Mutating an antibody Fv against a Parcubacteria plasmid stabilization protein

Target, a plasmid stabilization protein from the Parcubacteria group: MRIFFDNKFIKDFKKLPRETHEDTDRLLALVKEDPFHSLLHTKKLGGPLAGLYSFRVKEYRVLFRIEKPDTVFLIEIGNRKDIYKK

Starting Fv, numbered sequentially along each chain: VH: QVQLVQSGAEVKKPGASVKVSCKASGYTFDDHNINWVRQAPGQGLEWMGWIHPLFRYTNYAQKVQGRVTMTADTSTSTAYMDLRSLRSDDTAVYYCARLPGYNDDPDEIQKAVWGQGTTVTVSS VL: DIVMTQTPLSLSVTPGQPASISCKSSQSLKFSDGKTALYWYLQKPGQPPQLLIYEVSNRASGVPDRFSGSGSGTDFTLKISRVEAEDVGIYYCMQTRGIHYTFGQGTKVEIK

A model of the two together, with the target as the first chain:
Amino acid sequence: MRIFFDNKFIKDFKKLPRETHEDTDRLLALVKEDPFHSLLHTKKLGGPLAGLYSFRVKEYRVLFRIEKPDTVFLIEIGNRKDIYKK
Amino acid sequence: QVQLVQSGAEVKKPGASVKVSCKASGYTFDDHNINWVRQAPGQGLEWMGWIHPLFRYTNYAQKVQGRVTMTADTSTSTAYMDLRSLRSDDTAVYYCARLPGYNDDPDEIQKAVWGQGTTVTVSS
Amino acid sequence: DIVMTQTPLSLSVTPGQPASISCKSSQSLKFSDGKTALYWYLQKPGQPPQLLIYEVSNRASGVPDRFSGSGSGTDFTLKISRVEAEDVGIYYCMQTRGIHYTFGQGTKVEIK
């Protein structure tokens, strides 16, 4: 899989603790192999977020979409308490 | 002013390696891919790969996979392309470029620029 | 990889006359949101390439309106309504839809 980093994802990521940066790097290696890798705990989202997915990084969640056949777009990252709000 | 400035010309023997530098200014280096594109004498443009400087995430063209390493130093806003096991058909001008991004608006498109090029000559 | 095929490979044009360059991709360049990752570059003699057209039909800043791009899916065209001396160089189409980026072979435009 190819990974694209949206501008919002980059901006949000830069605000996160350094520890989260290292964890995200490890998880990106899994996403490159398979965005549905069991260690990611990927969820399909519904309602206003239909068509998107999320995976976990500690208390944070990464929102992404899949562009078939070979591309993952990372849209944003944020605390699980806030990331699903409109 | 957005600018990519590359290191000077190189002359190498077959089997050697070359490392070309690309220093960025006038934009946030971390946020955008640096692409490497080469052009053999009298030939067309050939994309070699890109690196995302913040994530150090790389994507290489199949033809150079295994021989190329792209790196970035965010503290100096400098990208590097290291090509190993050089052959005579690696003789080319090597460009670094910030190419248009998927989500770029018109203001970001204006910052899509190329370096001046670095001539690498591989001869016995 | 997505193959980009340009025609013609060389074009000799009388000043003030139109020119047209075709670019065909081996696969659709369209994303699911409708964006099409097709770009046109001009490489003037002795210079790096410069962006002319992004996303099929949008002129980059400072590009004259005599340049226009069109097309869809796999079939694209760059038109120069009235060729001027400063338009001499090699024109490339490029795609970024695929995992590996690719260029067309280039079209050399010369003045008669």

All structures and binding effects here were computed rather than measured, so they may be mistaken.

1. With VH Y57V, predicted affinity rose. In CDR-H2, the tyrosine had hydrogen-bonded to the backbone of target Met1 and rested against Ile3, Phe5 and Lys32. Valine kept only the contact with Phe5. Those losses did not explain the gain, though a compact hydrophobic side chain may have fitted more easily beside that ring. This mutant became the parent.

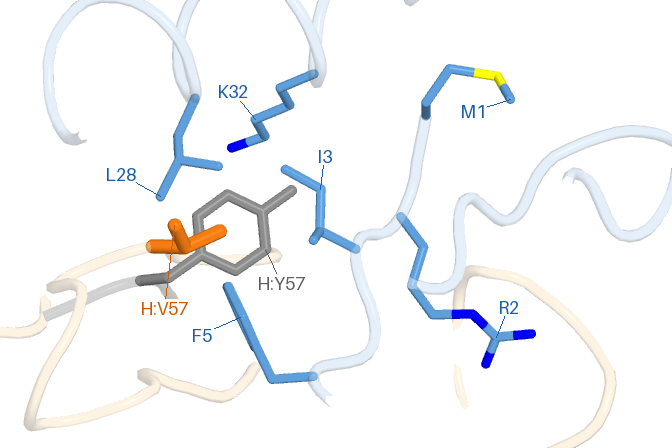
VH Y57V near target Met1, Ile3, Phe5 and Lys32, with the old side chain in gray, the new one in orange and target residues in blue. The close-ups each come from a single predicted structure, whose polar contacts are dashed; the text follows the consensus of the predictions, so the two can differ.

2. VL I99W ranked far lower than the parent. The CDR-L3 isoleucine had lain against target Arg2 and made a backbone hydrogen bond to Asp70. The mutant could not be placed reliably on the target, leaving its contacts unknown. A broad, rigid indole was plausibly too bulky for this spot, and the mutation was dropped.

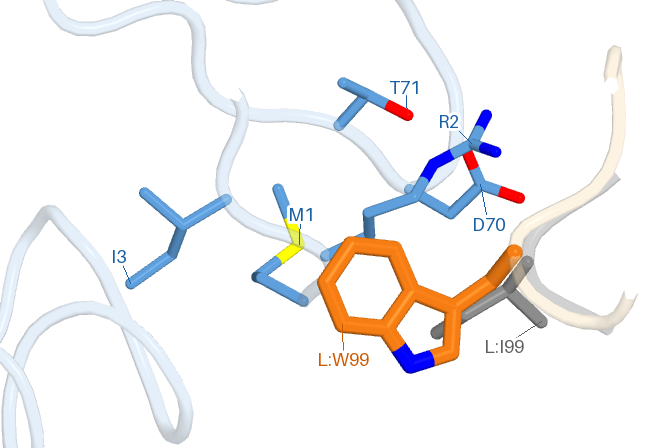
VL I99W overlaid on the parent's pose, near target Arg2 and Asp70.

3. Predicted affinity fell with VL S32H. The CDR-L1 serine had hydrogen-bonded to target Glu67 through both backbone and side chain. Histidine preserved both bonds and also pressed against the glutamate, while VH Asp31 picked up a contact with target Ile10. The contacts gave no clear reason for the decline, but the larger ring may have been harder to accommodate. Serine stayed.

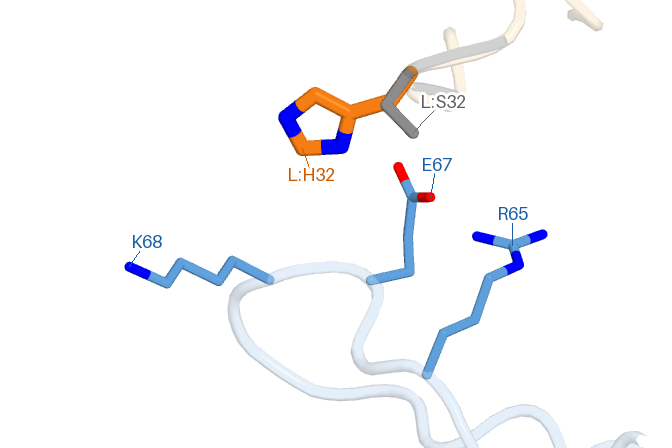
VL S32H beside target Arg65, Glu67 and Lys68.

4. For VL T96L, predicted affinity was much lower, and the parent was kept. Both residues made the same backbone hydrogen bond from CDR-L3 to target Arg2, so direct contacts did not account for the difference. Perhaps the small, polar, beta-branched threonine supported the loop's shape in a way leucine could not.

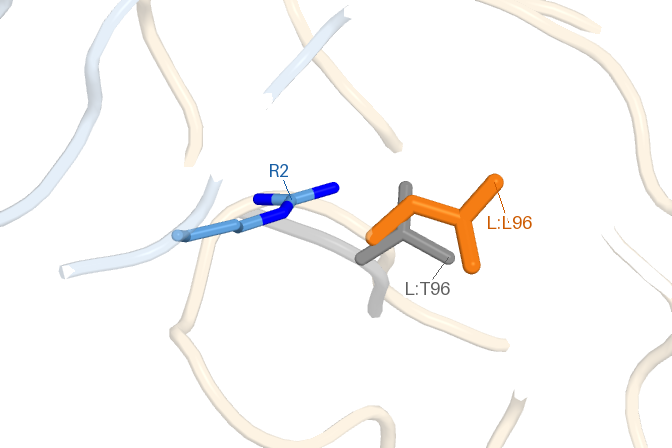
VL T96L with target Arg2.

5. The double mutant VH W50V/VL S32G ranked far lower. In the parent, VH Trp50 had leaned on target Arg2 and VL Ser32 had bonded to target Glu67. The mutant yielded no trustworthy pose. Valine removed a broad aromatic surface, while glycine removed a hydroxyl and probably loosened its loop. Either could have contributed, and neither was kept.

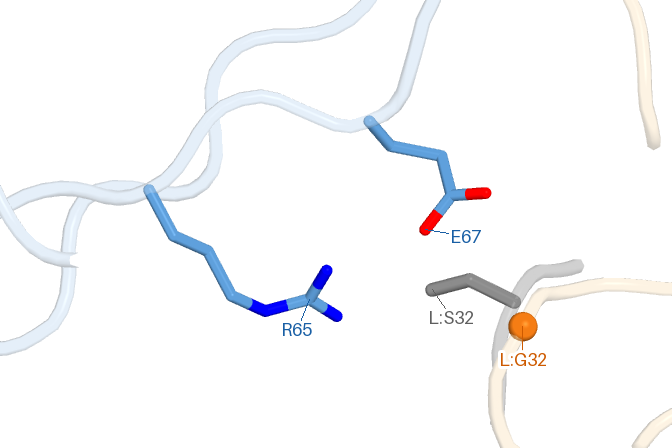
VL S32G from the double mutant, overlaid on the parent's pose near target Arg65 and Glu67.

6. VH N33P ranked higher. Neither asparagine nor proline made a lasting contact with the target from this CDR-H1 position, so the benefit was presumably indirect. Proline restricts backbone rotation and may have steadied the loop or its neighbors. The new parent carried VH N33P/Y57V.

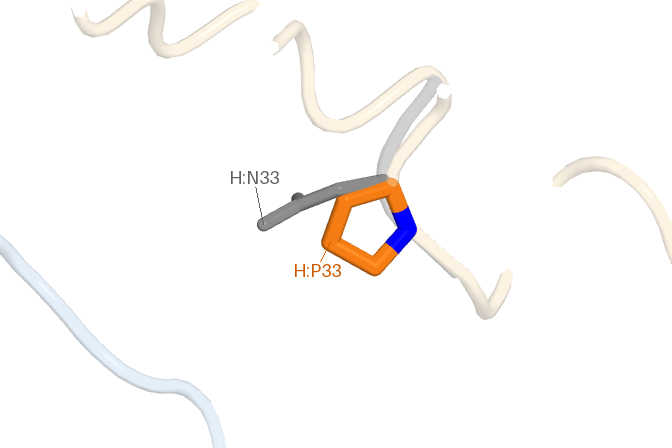
VH N33P, with no target residue near enough to be drawn.

7. With VH N103H/VL G98D, predicted affinity fell sharply. VH Asn103 in CDR-H3 had hydrogen-bonded to target Asp6, and the backbone of VL Gly98 to target Arg2. The mutant's placement was too uncertain to read. Histidine may have spoiled the first bond, or aspartate may have disturbed a turn that suited glycine, but the two effects could not be separated. Both mutations were discarded.

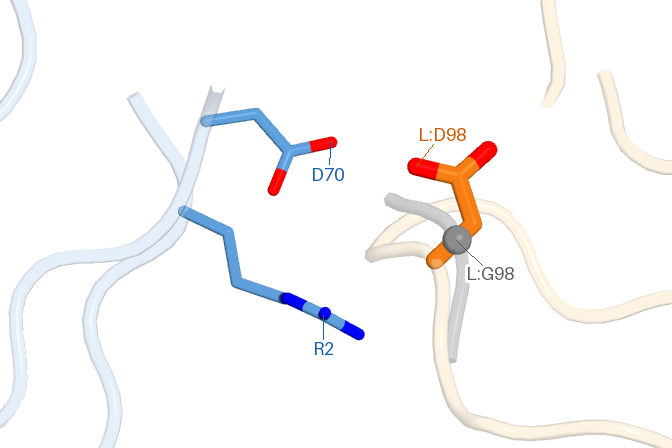
VL G98D from the double mutant, superimposed on the parent's pose near target Arg2 and Asp70.

8. VH H52L/VL S32D had a far lower predicted affinity and was set aside. VH His52 had sat against target Phe5, and VL Ser32 had bonded to target Glu67. No dependable complex emerged for the mutant. Repulsion between the new aspartate and Glu67 was a reasonable suspect, although losing the histidine ring could have mattered as much.

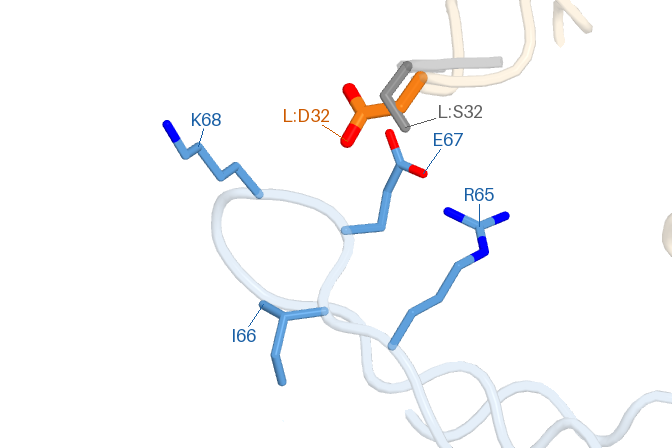
VL S32D from the double mutant, with target Arg65, Glu67 and Lys68.

9. Predicted affinity fell steeply for VH F55L. The CDR-H2 phenylalanine had nestled among target Phe5, Phe9, Ile10, Phe13 and Leu28, a hydrophobic patch formed mostly by helices. Leucine reached all the same residues. Elsewhere, VH Val57 gained contact with target Leu28 and VL Phe31 with target Phe4, but VH Tyr102 lost its hydrogen bond to target Arg65. A flat aromatic ring probably filled this phenylalanine-rich site better than a smaller, branched chain. Phenylalanine was retained.

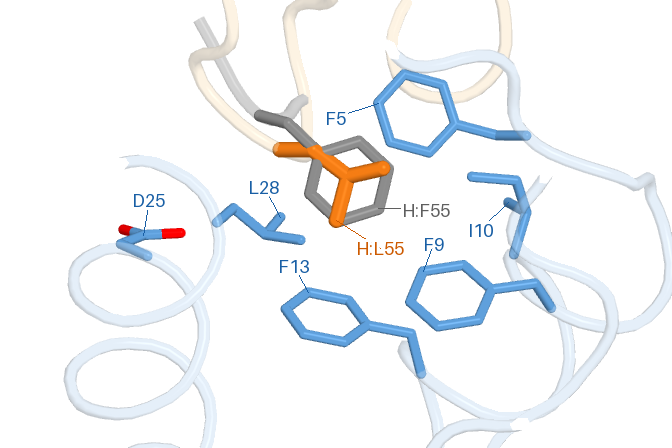
VH F55L among target Phe5, Phe9, Ile10, Phe13 and Leu28.

10. VH L54F ranked lower, leaving the parent unchanged. Leucine had touched target Phe13, and phenylalanine extended that contact to Lys14. VH Phe55 also reached target Thr24, and VH Val57 reached target Leu28. The wider footprint did not explain the result; possibly the extra bulk nudged CDR-H2 out of its preferred seating.

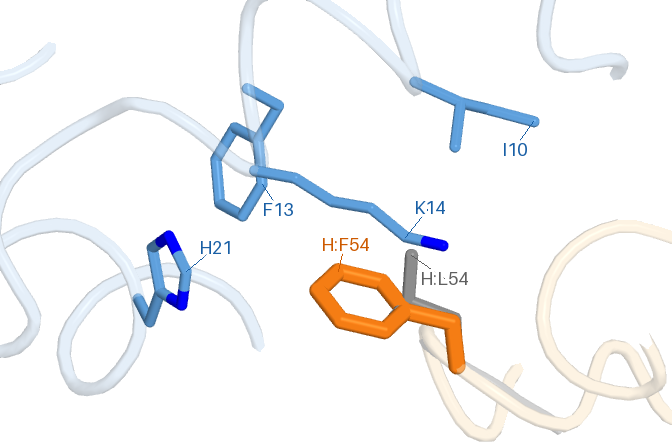
VH L54F near target Ile10, Phe13, Lys14 and His21.

11. With VL S32L, predicted affinity was far lower. Leucine kept the backbone hydrogen bond to target Glu67 but replaced the side-chain bond with simple packing. Putting a nonpolar group against a carboxylate was probably costly. A new salt bridge from VH Arg56 to target Asp25 and a contact between VL Phe31 and target Phe4 did not compensate, and the mutation was dropped.

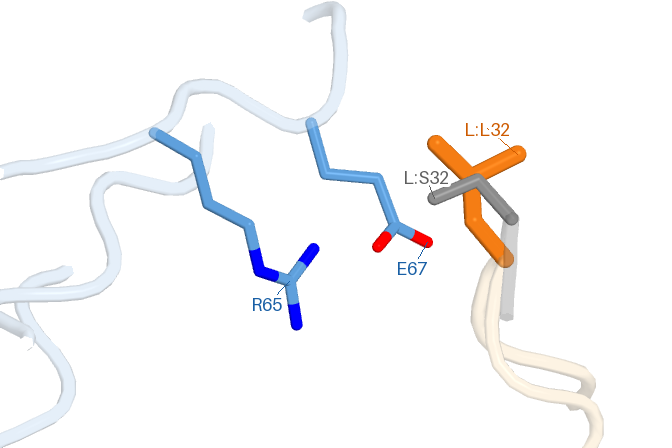
VL S32L beside target Arg65 and Glu67.

12. VH F55Y ranked much lower and was not kept. Phenylalanine had occupied the patch around target Phe5, Phe9 and Phe13, whereas the tyrosine mutant could not be positioned with confidence. Since the only addition was a hydroxyl, the site likely lacked either room or a hydrogen-bonding partner for it. Together with the leucine result, this suggested a close match to phenylalanine.

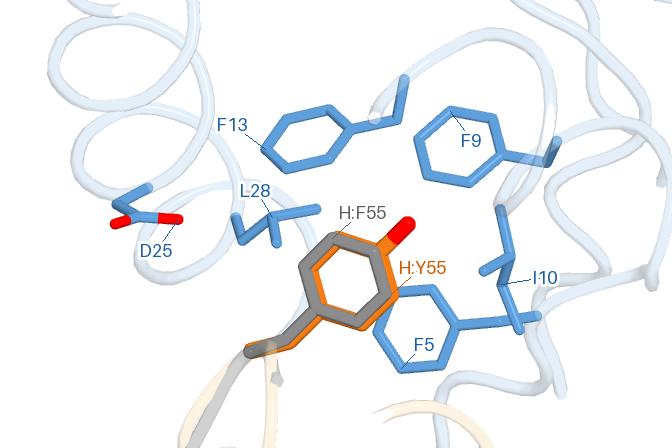
VH F55Y overlaid on the parent's pose among target Phe5, Phe9, Ile10, Phe13 and Leu28.

13. Predicted affinity was lower for VL S32K. Although opposite in charge to target Glu67, lysine formed no salt bridge with it and held only the backbone hydrogen bond. As in the leucine mutant, VH Arg56 paired with target Asp25 and VL Phe31 met target Phe4. The position seemed to prefer a short hydrogen-bond donor over a long, flexible cation, and serine remained.

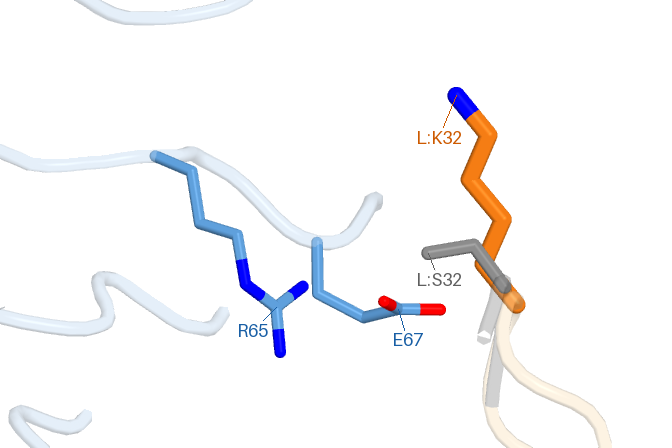
VL S32K next to target Arg65 and Glu67.

14. For VH W50E/VL I99K, predicted affinity rose. Both original residues had rested on target Arg2. VH Glu50 only grazed it, while VL Lys99 kept that contact, lay against target Asp70 and made a backbone hydrogen bond to it. VH Thr58 gained a hydrogen bond to target Lys32, VH Val57 met target Leu28, and VL Phe31 met target Phe4. An acid near Arg2 and a base near Asp70 may have improved charge complementarity even without a salt bridge. Neither mutation was tested alone, so the credit went to the pair, which joined the parent.

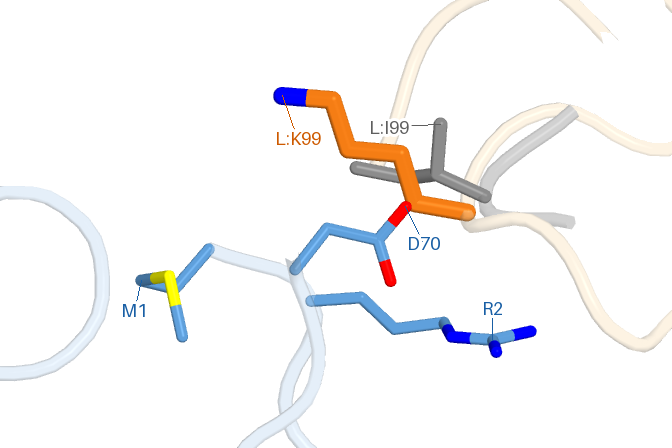
VL I99K from the double mutant, with target Met1, Arg2 and Asp70.

15. VL R97N ranked far lower than the new parent. The CDR-L3 arginine had packed against target Glu67 and formed a salt bridge with it, bonded to the backbone of Lys68, and used its own backbone to bond to Arg2. Asparagine merely brushed target Arg2 and Thr71. Arg2 instead formed a salt bridge with VH Glu50 and both bonded to and lay against VL Tyr101, while VL Phe31 lost target Phe4. The arginine's network apparently outweighed any repulsion from nearby Arg2, and it stayed.

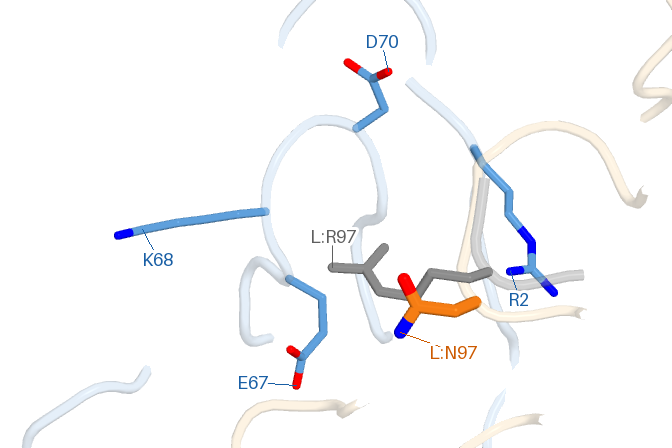
VL R97N near target Arg2, Glu67, Lys68 and Asp70.

16. Predicted affinity fell with VH T58V/VL R97I. Valine kept the backbone hydrogen bond to target Lys32 but lacked threonine's side-chain bond. Isoleucine gave up the arginine's network and only skimmed target Arg2, Lys68, Pro69 and Thr71. VH Glu50 and VL Tyr101 again engaged Arg2, but VH Asn103, VL Gly98 and VL Phe31 lost their links to target Asp6, Arg2 and Phe4, respectively. The missing polar interactions probably contributed, though neither mutation could be singled out. The pair was discarded.

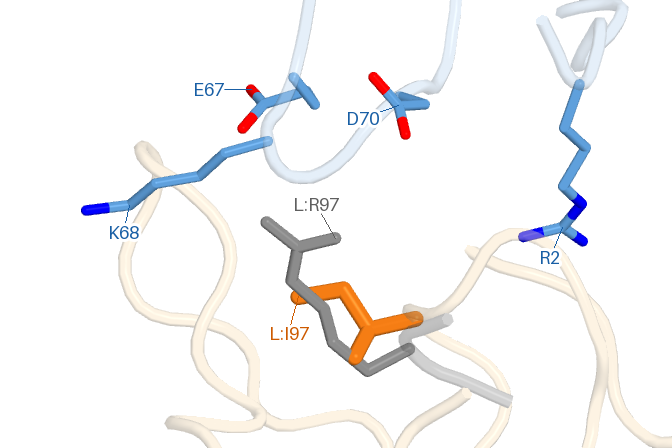
VL R97I from the double mutant, near target Arg2, Glu67, Lys68 and Asp70.

The best design overall was mutant 14, carrying VH N33P/W50E/Y57V and VL I99K. Its interface was modelled with confidence, and its predicted affinity was far higher than that of the starting Fv.

Final sequence: VH: QVQLVQSGAEVKKPGASVKVSCKASGYTFDDHPINWVRQAPGQGLEWMGEIHPLFRVTNYAQKVQGRVTMTADTSTSTAYMDLRSLRSDDTAVYYCARLPGYNDDPDEIQKAVWGQGTTVTVSS VL: DIVMTQTPLSLSVTPGQPASISCKSSQSLKFSDGKTALYWYLQKPGQPPQLLIYEVSNRASGVPDRFSGSGSGTDFTLKISRVEAEDVGIYYCMQTRGKHYTFGQGTKVEIK

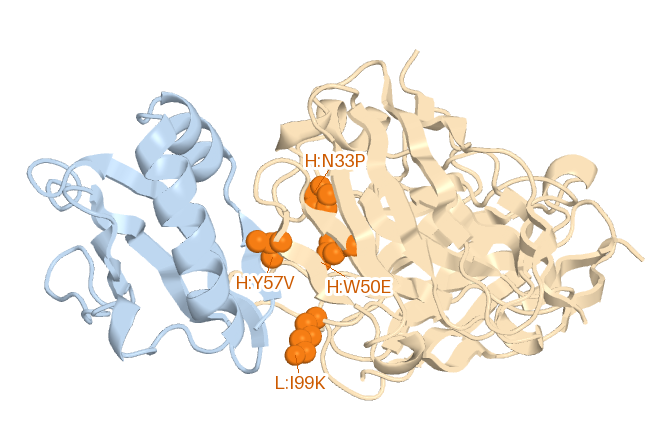
The final complex, with the target in pale blue, the Fv in pale orange and side chains that differ from the start as orange spheres.

Against this target, the predictions favored a hydrophobic anchor in CDR-H2. VH Phe55 sat among target Phe5, Phe9, Ile10, Phe13 and Leu28, flanked by VH His52 and by aliphatic residues at VH 54 and 57, where aromatics ranked lower. They also favored precise polar partners for target Glu67: a small hydroxyl at VL Ser32 and a long, positive side chain at VL Arg97. The backbone of VL Thr96, Arg97 and Gly98 held target Arg2, while VH Thr58, Tyr102 and Asn103 bonded to target Lys32, Arg65 and Asp6, respectively. Proline at VH 33 and the combination of VH Glu50 with VL Lys99 were preferred as well. The changes to avoid, on these predictions, were shrinking or hydroxylating VH Phe55, enlarging VL Ser32, giving up VL Arg97, and placing leucine at VL 96 or tryptophan at VL 99.